# Designing a nanobody against ribosomal protein uL23

The target is large ribosomal subunit protein uL23 from a Planctomycetota bacterium.

Target sequence: MDPYQIVKRPLHTEKSVADRDQRHTYHFEVAPDASKEDIKKAIEKIFEVRVADVRTMSRHGKPRRSRMKLVHTSGWKKALVTLAEGDNIDLGY

Starting nanobody, numbered sequentially along the chain: EVQLVESGGGVVQPGGSLRLSCVASRIPLFLYENAWYRQTPGNQRDWLATIDHDGDTEYADSVKGRFTVSRDNAKNTVYLQMNSLRPEDTALYYCRDEDNGYWGQGTLVTVSS

Here is the predicted structure of the unmutated complex.
Amino acid sequence: MDPYQIVKRPLHTEKSVADRDQRHTYHFEVAPDASKEDIKKAIEKIFEVRVADVRTMSRHGKPRRSRMKLVHTSGWKKALVTLAEGDNIDLGY
Amino acid sequence: EVQLVESGGGVVQPGGSLRLSCVASRIPLFLYENAWYRQTPGNQRDWLATIDHDGDTEYADSVKGRFTVSRDNAKNTVYLQMNSLRPEDTALYYCRDEDNGYWGQGTLVTVSS
Repeated sequence: MDPYQIVKRPLHTEKSVADRDQRHTYHFEVAPDASKEDIKKAIEKIFEVRVADVRTMSRHGKPRRSRMKLVHTSGWKKALVTLAEGDNIDLGY
Repeated sequence: EVQLVESGGGVVQPGGSLRLSCVASRIPLFLYENAWYRQTPGNQRDWLATIDHDGDTEYADSVKGRFTVSRDNAKNTVYLQMNSLRPEDTALYYCRDEDNGYWGQGTLVTVSS
């Protein structure tokens, strides 16, 4: 799979900020058909980091925002990606 | 710190073409909505084109059919291909990360005979 099609966007919640700061764990929306192994490989390739753990969960409905218009989508998959000690991902914030 | 750096501007004759690049550091552009703007002296910045995180594009009427925005995710770079350039396209061109509000410093395009 194309790594850039697997990782869709970062998720912004108070919980995701706390997990990043305290547990080296990043929350992403990912392709619904991506496996934990697919997600691990994609994150490691795109961001050049080492992934210690991936947890996934399926979700209904998701927040939508775009300059182009609100887009309604079907279900989506959330990933909790924990990095090896000493690694981080620069998301621009 | 986050940086967006435009390049590819220059002097070109009417009817000519240029390709602008916007290279980002410390922000993965593929996760966000990216846009191009331009500005002439004494005026506000005018929106030109947007590419969203899915790769879908939108254009201002003034440039539709002449300009094309694209992105190379692996190079963390957004492009603006400008064809059929006109003297009124002369401006300072900026890229912007629409989700996080970052601007580049701009690259100058001059279209003159």

Every structure here is a computed model of target and binder together, and every binding outcome is a prediction rather than a measurement.

## Binder position 26 and target D90

The first change is R26I, in the binder's CDR1 loop, where the arginine forms a salt bridge with target D90. Carrying R26I, the binder is predicted to interact far more weakly than the starting design, which remains the running best. No reliable pose emerges. Isoleucine cannot pair with aspartate, but its shape may matter more, since branching next to the backbone can constrain a loop.

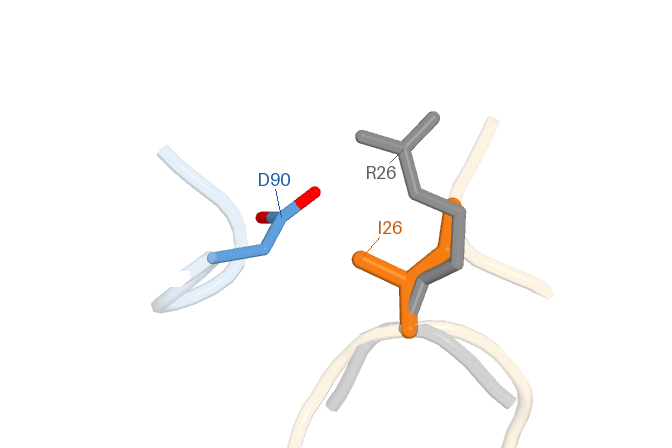
R26I near target D90, with the old side chain in gray, the new one in orange and the target in blue. Dashes in these pictures mark polar contacts in a single prediction; the description keeps to bonds found in a majority of the models.

R26Y replaces the same salt-bridging arginine with an aromatic ring. This variant shows about the same predicted binding and is not adopted. The tyrosine only grazes target D90, L91 and G92, so a positive charge seems dispensable here.

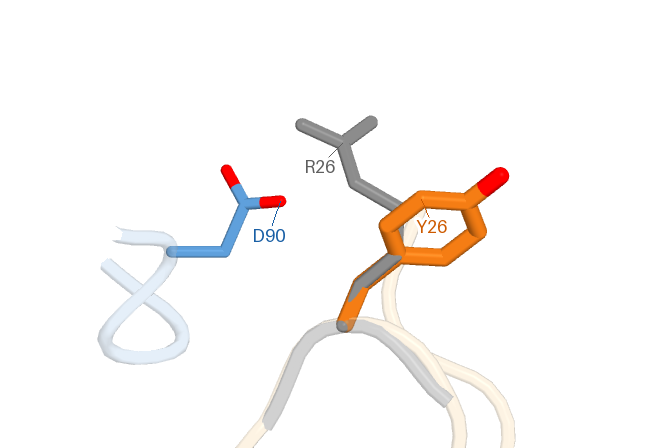
R26Y beside target D90.

## CDR2 and the middle of CDR1

D56E lengthens an acidic CDR2 residue that has no steady contact with the target. The prediction is essentially no change in affinity, so D56 stays. Glutamate finds no lasting partner either, which probably explains why the extra length matters so little.

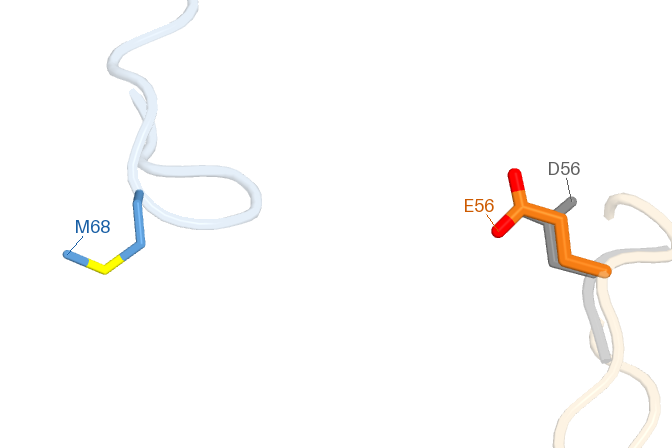
D56E with target M68.

L31P alters a CDR1 leucine that rests against target P10, in a strand. The predicted affinity trails that of the running best by a wide margin, and the model finds no dependable pose. Proline is shorter and restricts the backbone, so it may both remove a hydrophobic contact and distort the loop.

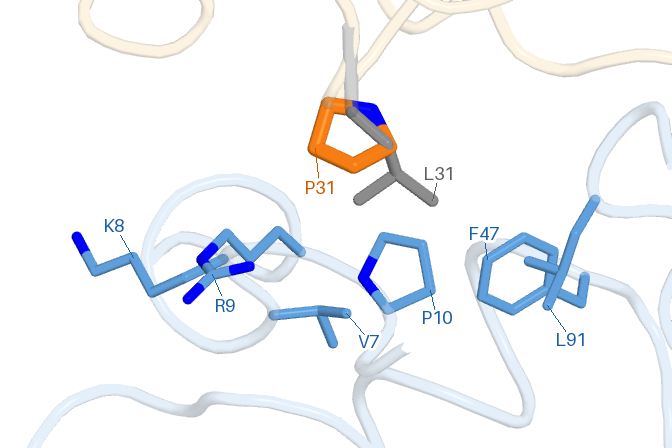
L31P laid onto the earlier design's pose, with target V7, K8, R9, P10, F47 and L91.

## Around target F47

P28Y changes a CDR1 proline that sits against target F47, in a helix, and L91, in a loop. In the modelled complex, this variant binds more favorably and becomes the running best. Y28 keeps the F47 contact and trades L91 for D90, while binder L31 now reaches F47 too. The broad ring likely bridges the helix and loop, helping CDR1 settle around F47.

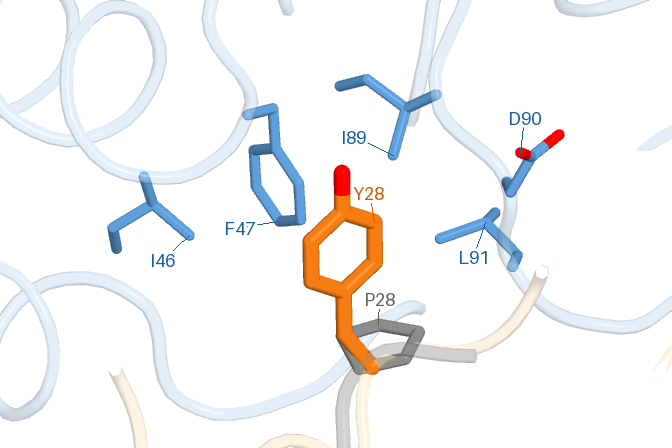
P28Y among target I46, F47, I89, D90 and L91.

Y28R swaps that new tyrosine, which lies on target F47 and D90, for arginine. This binder is predicted to bind far more weakly than the running best. R28 hydrogen-bonds to target Y4 and the backbone of I46, and leans on I46 and F47. However, binder I27 loses target G92, and binder F30 loses target F47. The new bonds appear to come at the expense of the loop's overall fit.

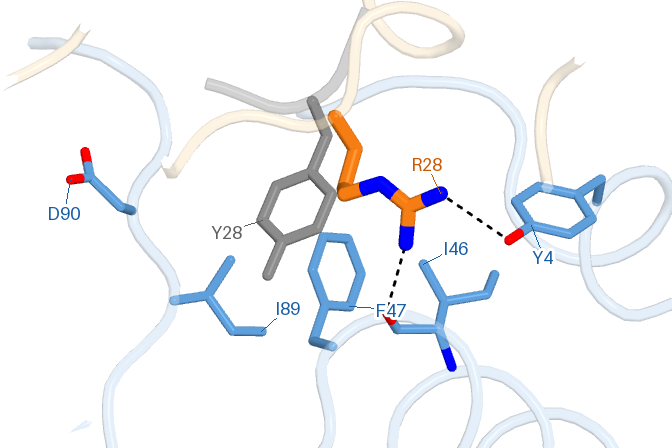
Y28R with target Y4, I46, F47, I89 and D90.

F30A trims a CDR1 phenylalanine nestled among target Y4, V7, I46 and F47. With F30A, the computed interaction is much weaker than that of the running best, and no convincing pose forms. A methyl group presumably leaves most of this hydrophobic patch uncovered.

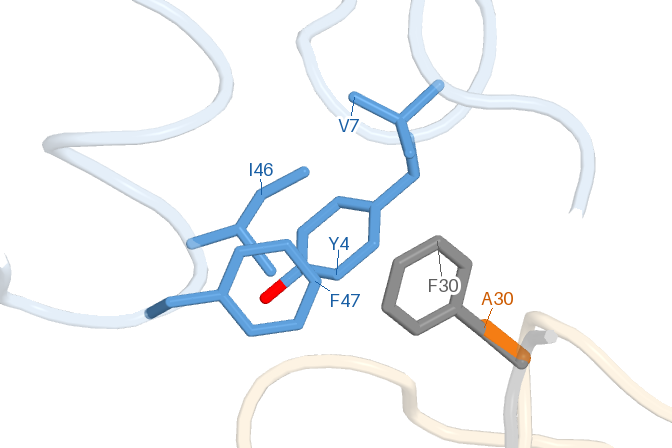
F30A laid onto the earlier design's pose, with target Y4, V7, I46 and F47.

## Target R9, P10 and the surrounding surface

H53D puts an acid in CDR2, where the histidine just brushes target K8 and R9. The variant shows reduced predicted binding, so H53 stays. Yet D53 forms salt bridges with target R9 and R64, and binder D99 gains one with R9. These contacts do not explain the loss, though exposed charge pairs often fail to repay the cost of shedding water.

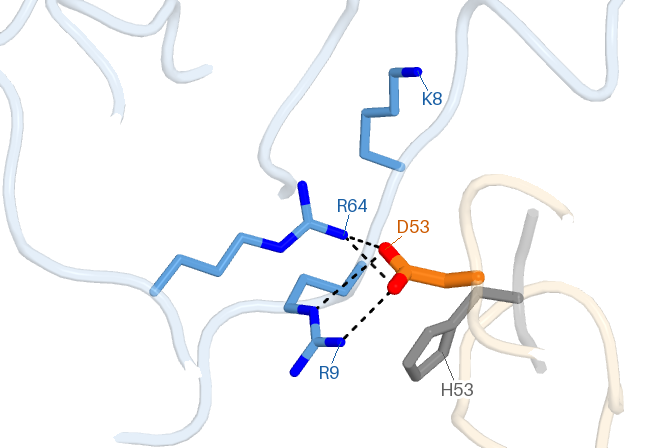
H53D with target K8, R9 and R64.

F30L and Y32H come together in CDR1. Binder F30 covers target Y4, V7, I46 and F47, while Y32 lies against target P10 and hydrogen-bonds to the backbone of L91. The predicted result is a large loss of affinity, with no trustworthy pose. Both replacements are smaller and could loosen the fit, but this variant cannot separate their effects.

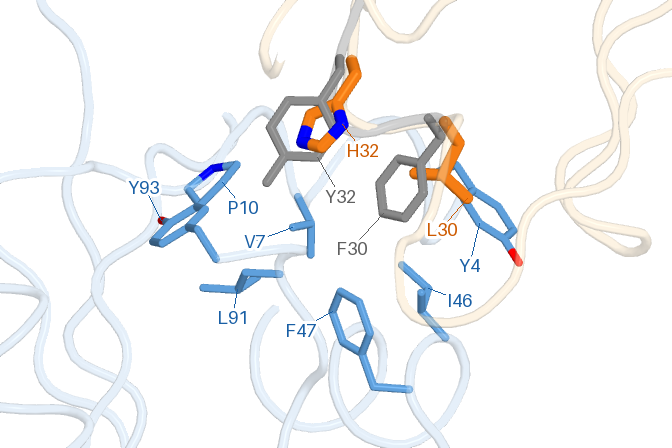
F30L and Y32H laid onto the earlier design's pose, with target Y4, V7, P10, I46, F47, L91 and Y93.

F30W enlarges the ring that meets target Y4, V7, I46 and F47. Its expected affinity falls far short of the running best, and the complex has no well-defined pose. With alanine also disfavored, the patch seems to select for size and shape, and tryptophan may simply be too bulky.

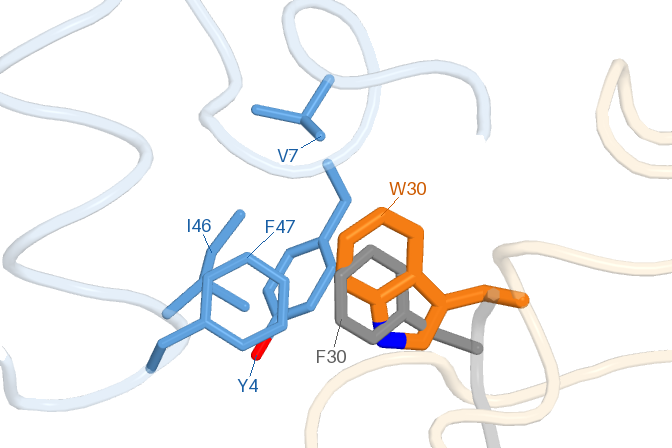
F30W with target Y4, V7, I46 and F47.

Y32S keeps a hydroxyl but removes the ring from the residue that meets target P10 and the L91 backbone. In the model, it binds much less favorably than the running best. S32 makes no steady contact, and binder I27, Y28 and F30 lose target G92, D90 and F47, respectively. Serine is probably too short to reach, and the wider losses suggest that Y32 positions the whole loop.

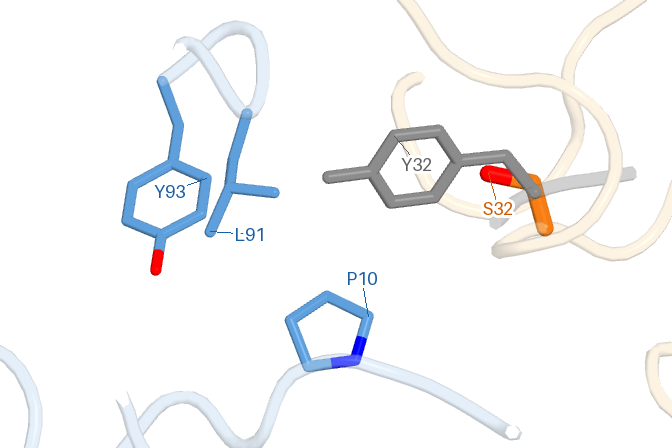
Y32S with target P10, L91 and Y93.

Y28M offers a flexible hydrophobic chain in place of the ring on target F47 and D90. This binder is expected to bind far more weakly than the running best, and it adopts no reliable pose. Taken with the arginine and the original proline, this suggests that position 28 prefers a rigid ring to a long, mobile side chain.

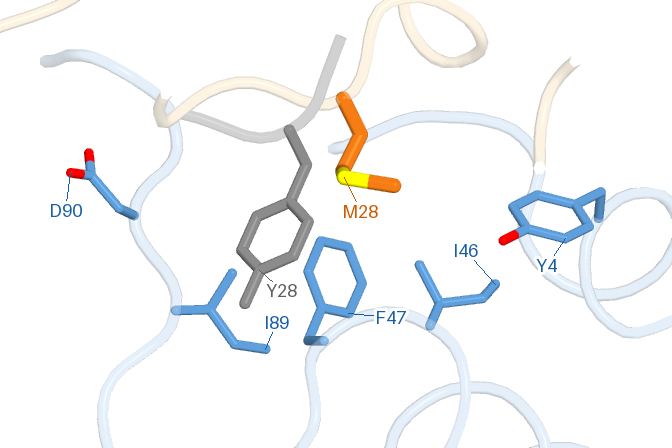
Y28M with target Y4, I46, F47, I89 and D90.

Y32F removes only the hydroxyl from the tyrosine that contacts target P10 and bonds to the L91 backbone. Carrying Y32F, the binder has a far weaker predicted interaction than the running best. The ring still meets P10, and binder H53 gains contact with target R9, but the hydrogen bond disappears and binder Y28 loses target D90. The site apparently needs both the hydroxyl and the ring that delivers it.

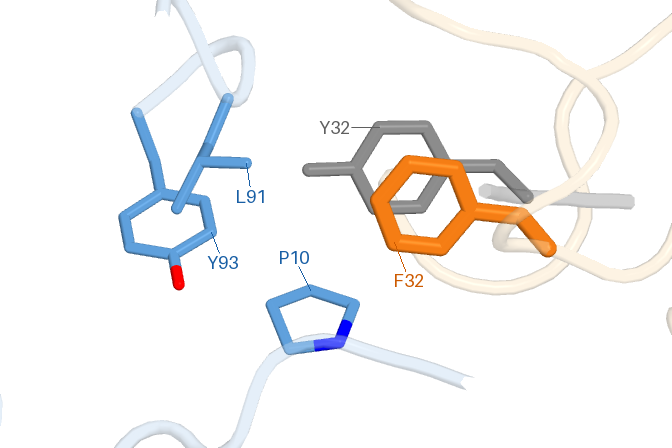
Y32F with target P10, L91 and Y93.

Y32K is paired with Y102R in CDR3. Binder Y32 engages target P10 and the L91 backbone, while Y102 hydrogen-bonds to the backbone of target G92. The variant shows greatly reduced predicted binding. R102 preserves the G92 bond, but K32 only skims L91, and binder Y28 again loses target D90. The other substitutions at position 32 make Y32K the likelier cause, although Y102R is never tested alone.

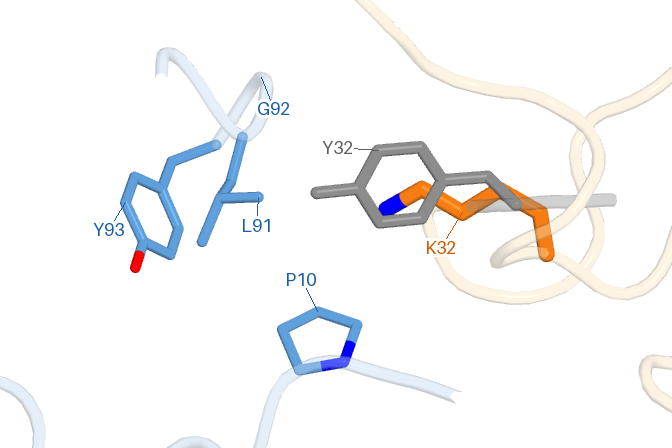
Y32K with target P10, L91, G92 and Y93.

## Along the target's C-terminal loop

R26T shortens the arginine that, in the running best, both leans on target D90 and forms a salt bridge with it. The model predicts a steep loss of affinity and gives no dependable pose. Threonine, like isoleucine, branches next to the backbone. Since tyrosine is tolerated without a charge, that shared shape is a more plausible cause than the missing salt bridge.

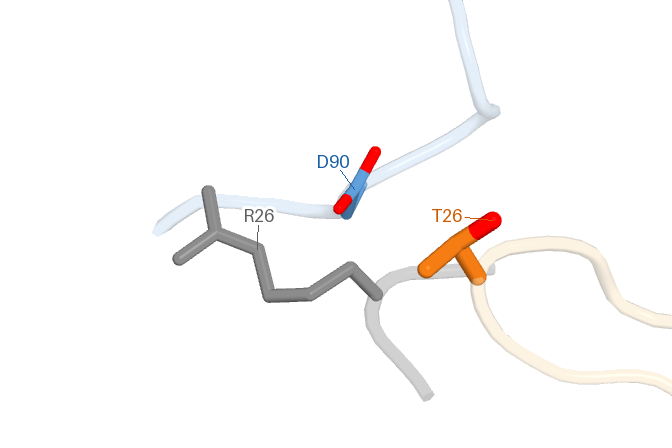
R26T beside target D90.

R26Y returns, now alongside binder Y28, again replacing the arginine paired with target D90. Its predicted affinity exceeds that of the running best, and it is carried forward. Y26 touches target D90 and G92 only lightly, so direct contacts do not account for the gain. The same change was neutral beside P28, which suggests that its value depends on the rest of the loop.

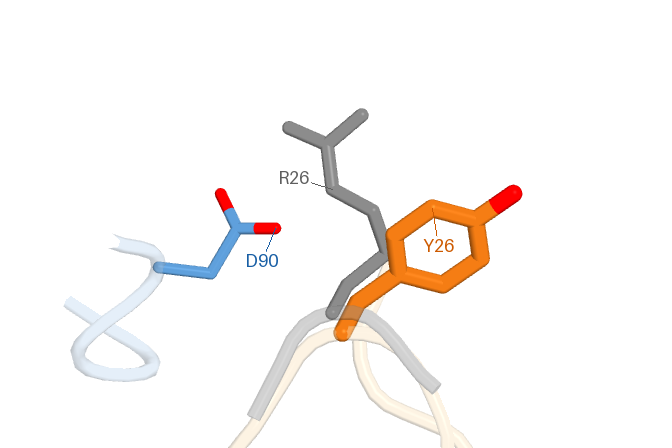
R26Y with target D90.

## CDR1 and its neighboring loops

E33S and D52N each remove a negative charge. E33, in CDR1, rests on target S66, while D52, in CDR2, has no steady target contact. In the modelled complex, this variant binds more favorably and becomes the running best, with both changes kept. Neither S33 nor N52 makes a lasting contact. Losing two acids might ease repulsion within the binder, but the contacts offer no explanation, and neither change can be credited alone.

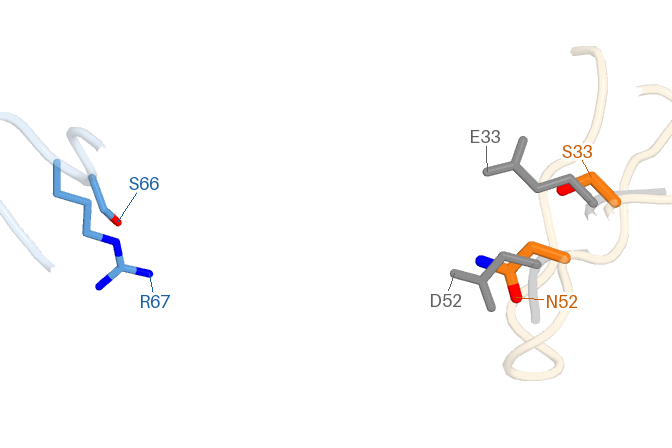
E33S and D52N with target S66 and R67.

I27L reshapes the CDR1 side chain that lies against target G92. This binder is predicted to bind about as strongly as the running best, so I27 stays. Leucine makes glancing contacts with target D90, L91 and G92, suggesting that this spot accepts either of two similarly sized hydrophobic residues.

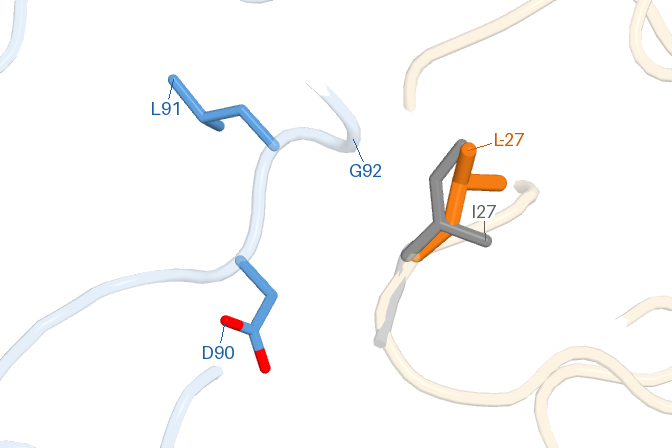
I27L with target D90, L91 and G92.

F30M comes with N100Y in CDR3. Binder F30 fills the patch of target Y4, V7, I46 and F47, while N100 only brushes target L91, G92 and Y93. With both changes, the computed interaction is far weaker than that of the running best, and no convincing pose remains. Losing the F30 ring fits the earlier results at that position, but the added bulk at 100 could also contribute.

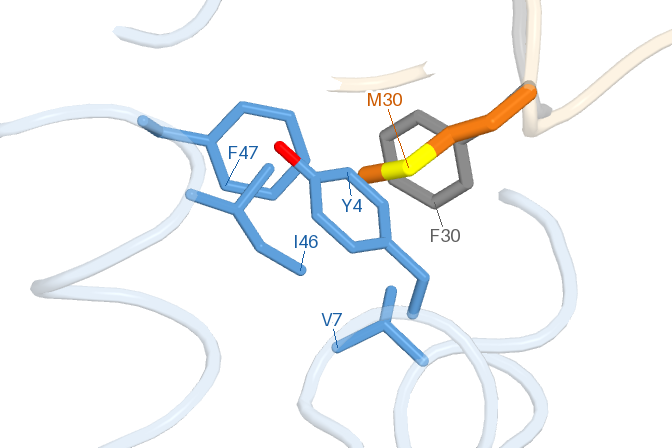
F30M laid onto the earlier design's pose, with target Y4, V7, I46 and F47.

## What this target wants

The best design overall carries R26Y, P28Y, E33S and D52N. It is predicted to bind far better than the starting nanobody, and its interface is modelled with confidence.

Final sequence: EVQLVESGGGVVQPGGSLRLSCVASYIYLFLYSNAWYRQTPGNQRDWLATINHDGDTEYADSVKGRFTVSRDNAKNTVYLQMNSLRPEDTALYYCRDEDNGYWGQGTLVTVSS

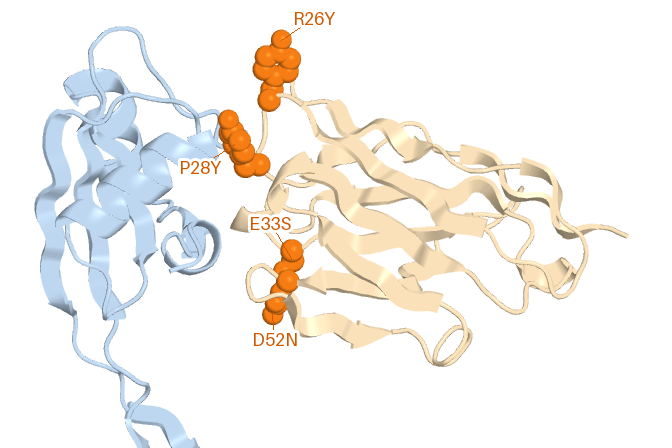
The whole final complex, with the target in pale blue, the binder in pale orange and side chains that differ from the start as orange spheres.

The predictions favor an interface carried by CDR1. They call for phenylalanine at binder position 30, covering target Y4, V7, I46 and F47, and tyrosine at 28, spanning target F47 and D90. Leucine at 31 links target P10 and F47. Position 32 needs tyrosine, with its ring on target P10 and its hydroxyl apparently bonding to the L91 backbone.

Around that core, position 27 accepts isoleucine or leucine near target G92, and position 26 favors tyrosine once Y28 is present. Neutral residues at 33 and 52 are favored as a pair. Binder H53 on target R9, framework N73 on target Y4 and Y102 on target G92 complete the interface.

The predictions argue against isoleucine or threonine at 26, long flexible chains at 28, proline at 31, aspartate at 53 and every tested replacement of F30 or Y32. On this surface, they favor well-fitted rings and a hydrogen bond to the target's backbone over additional salt bridges.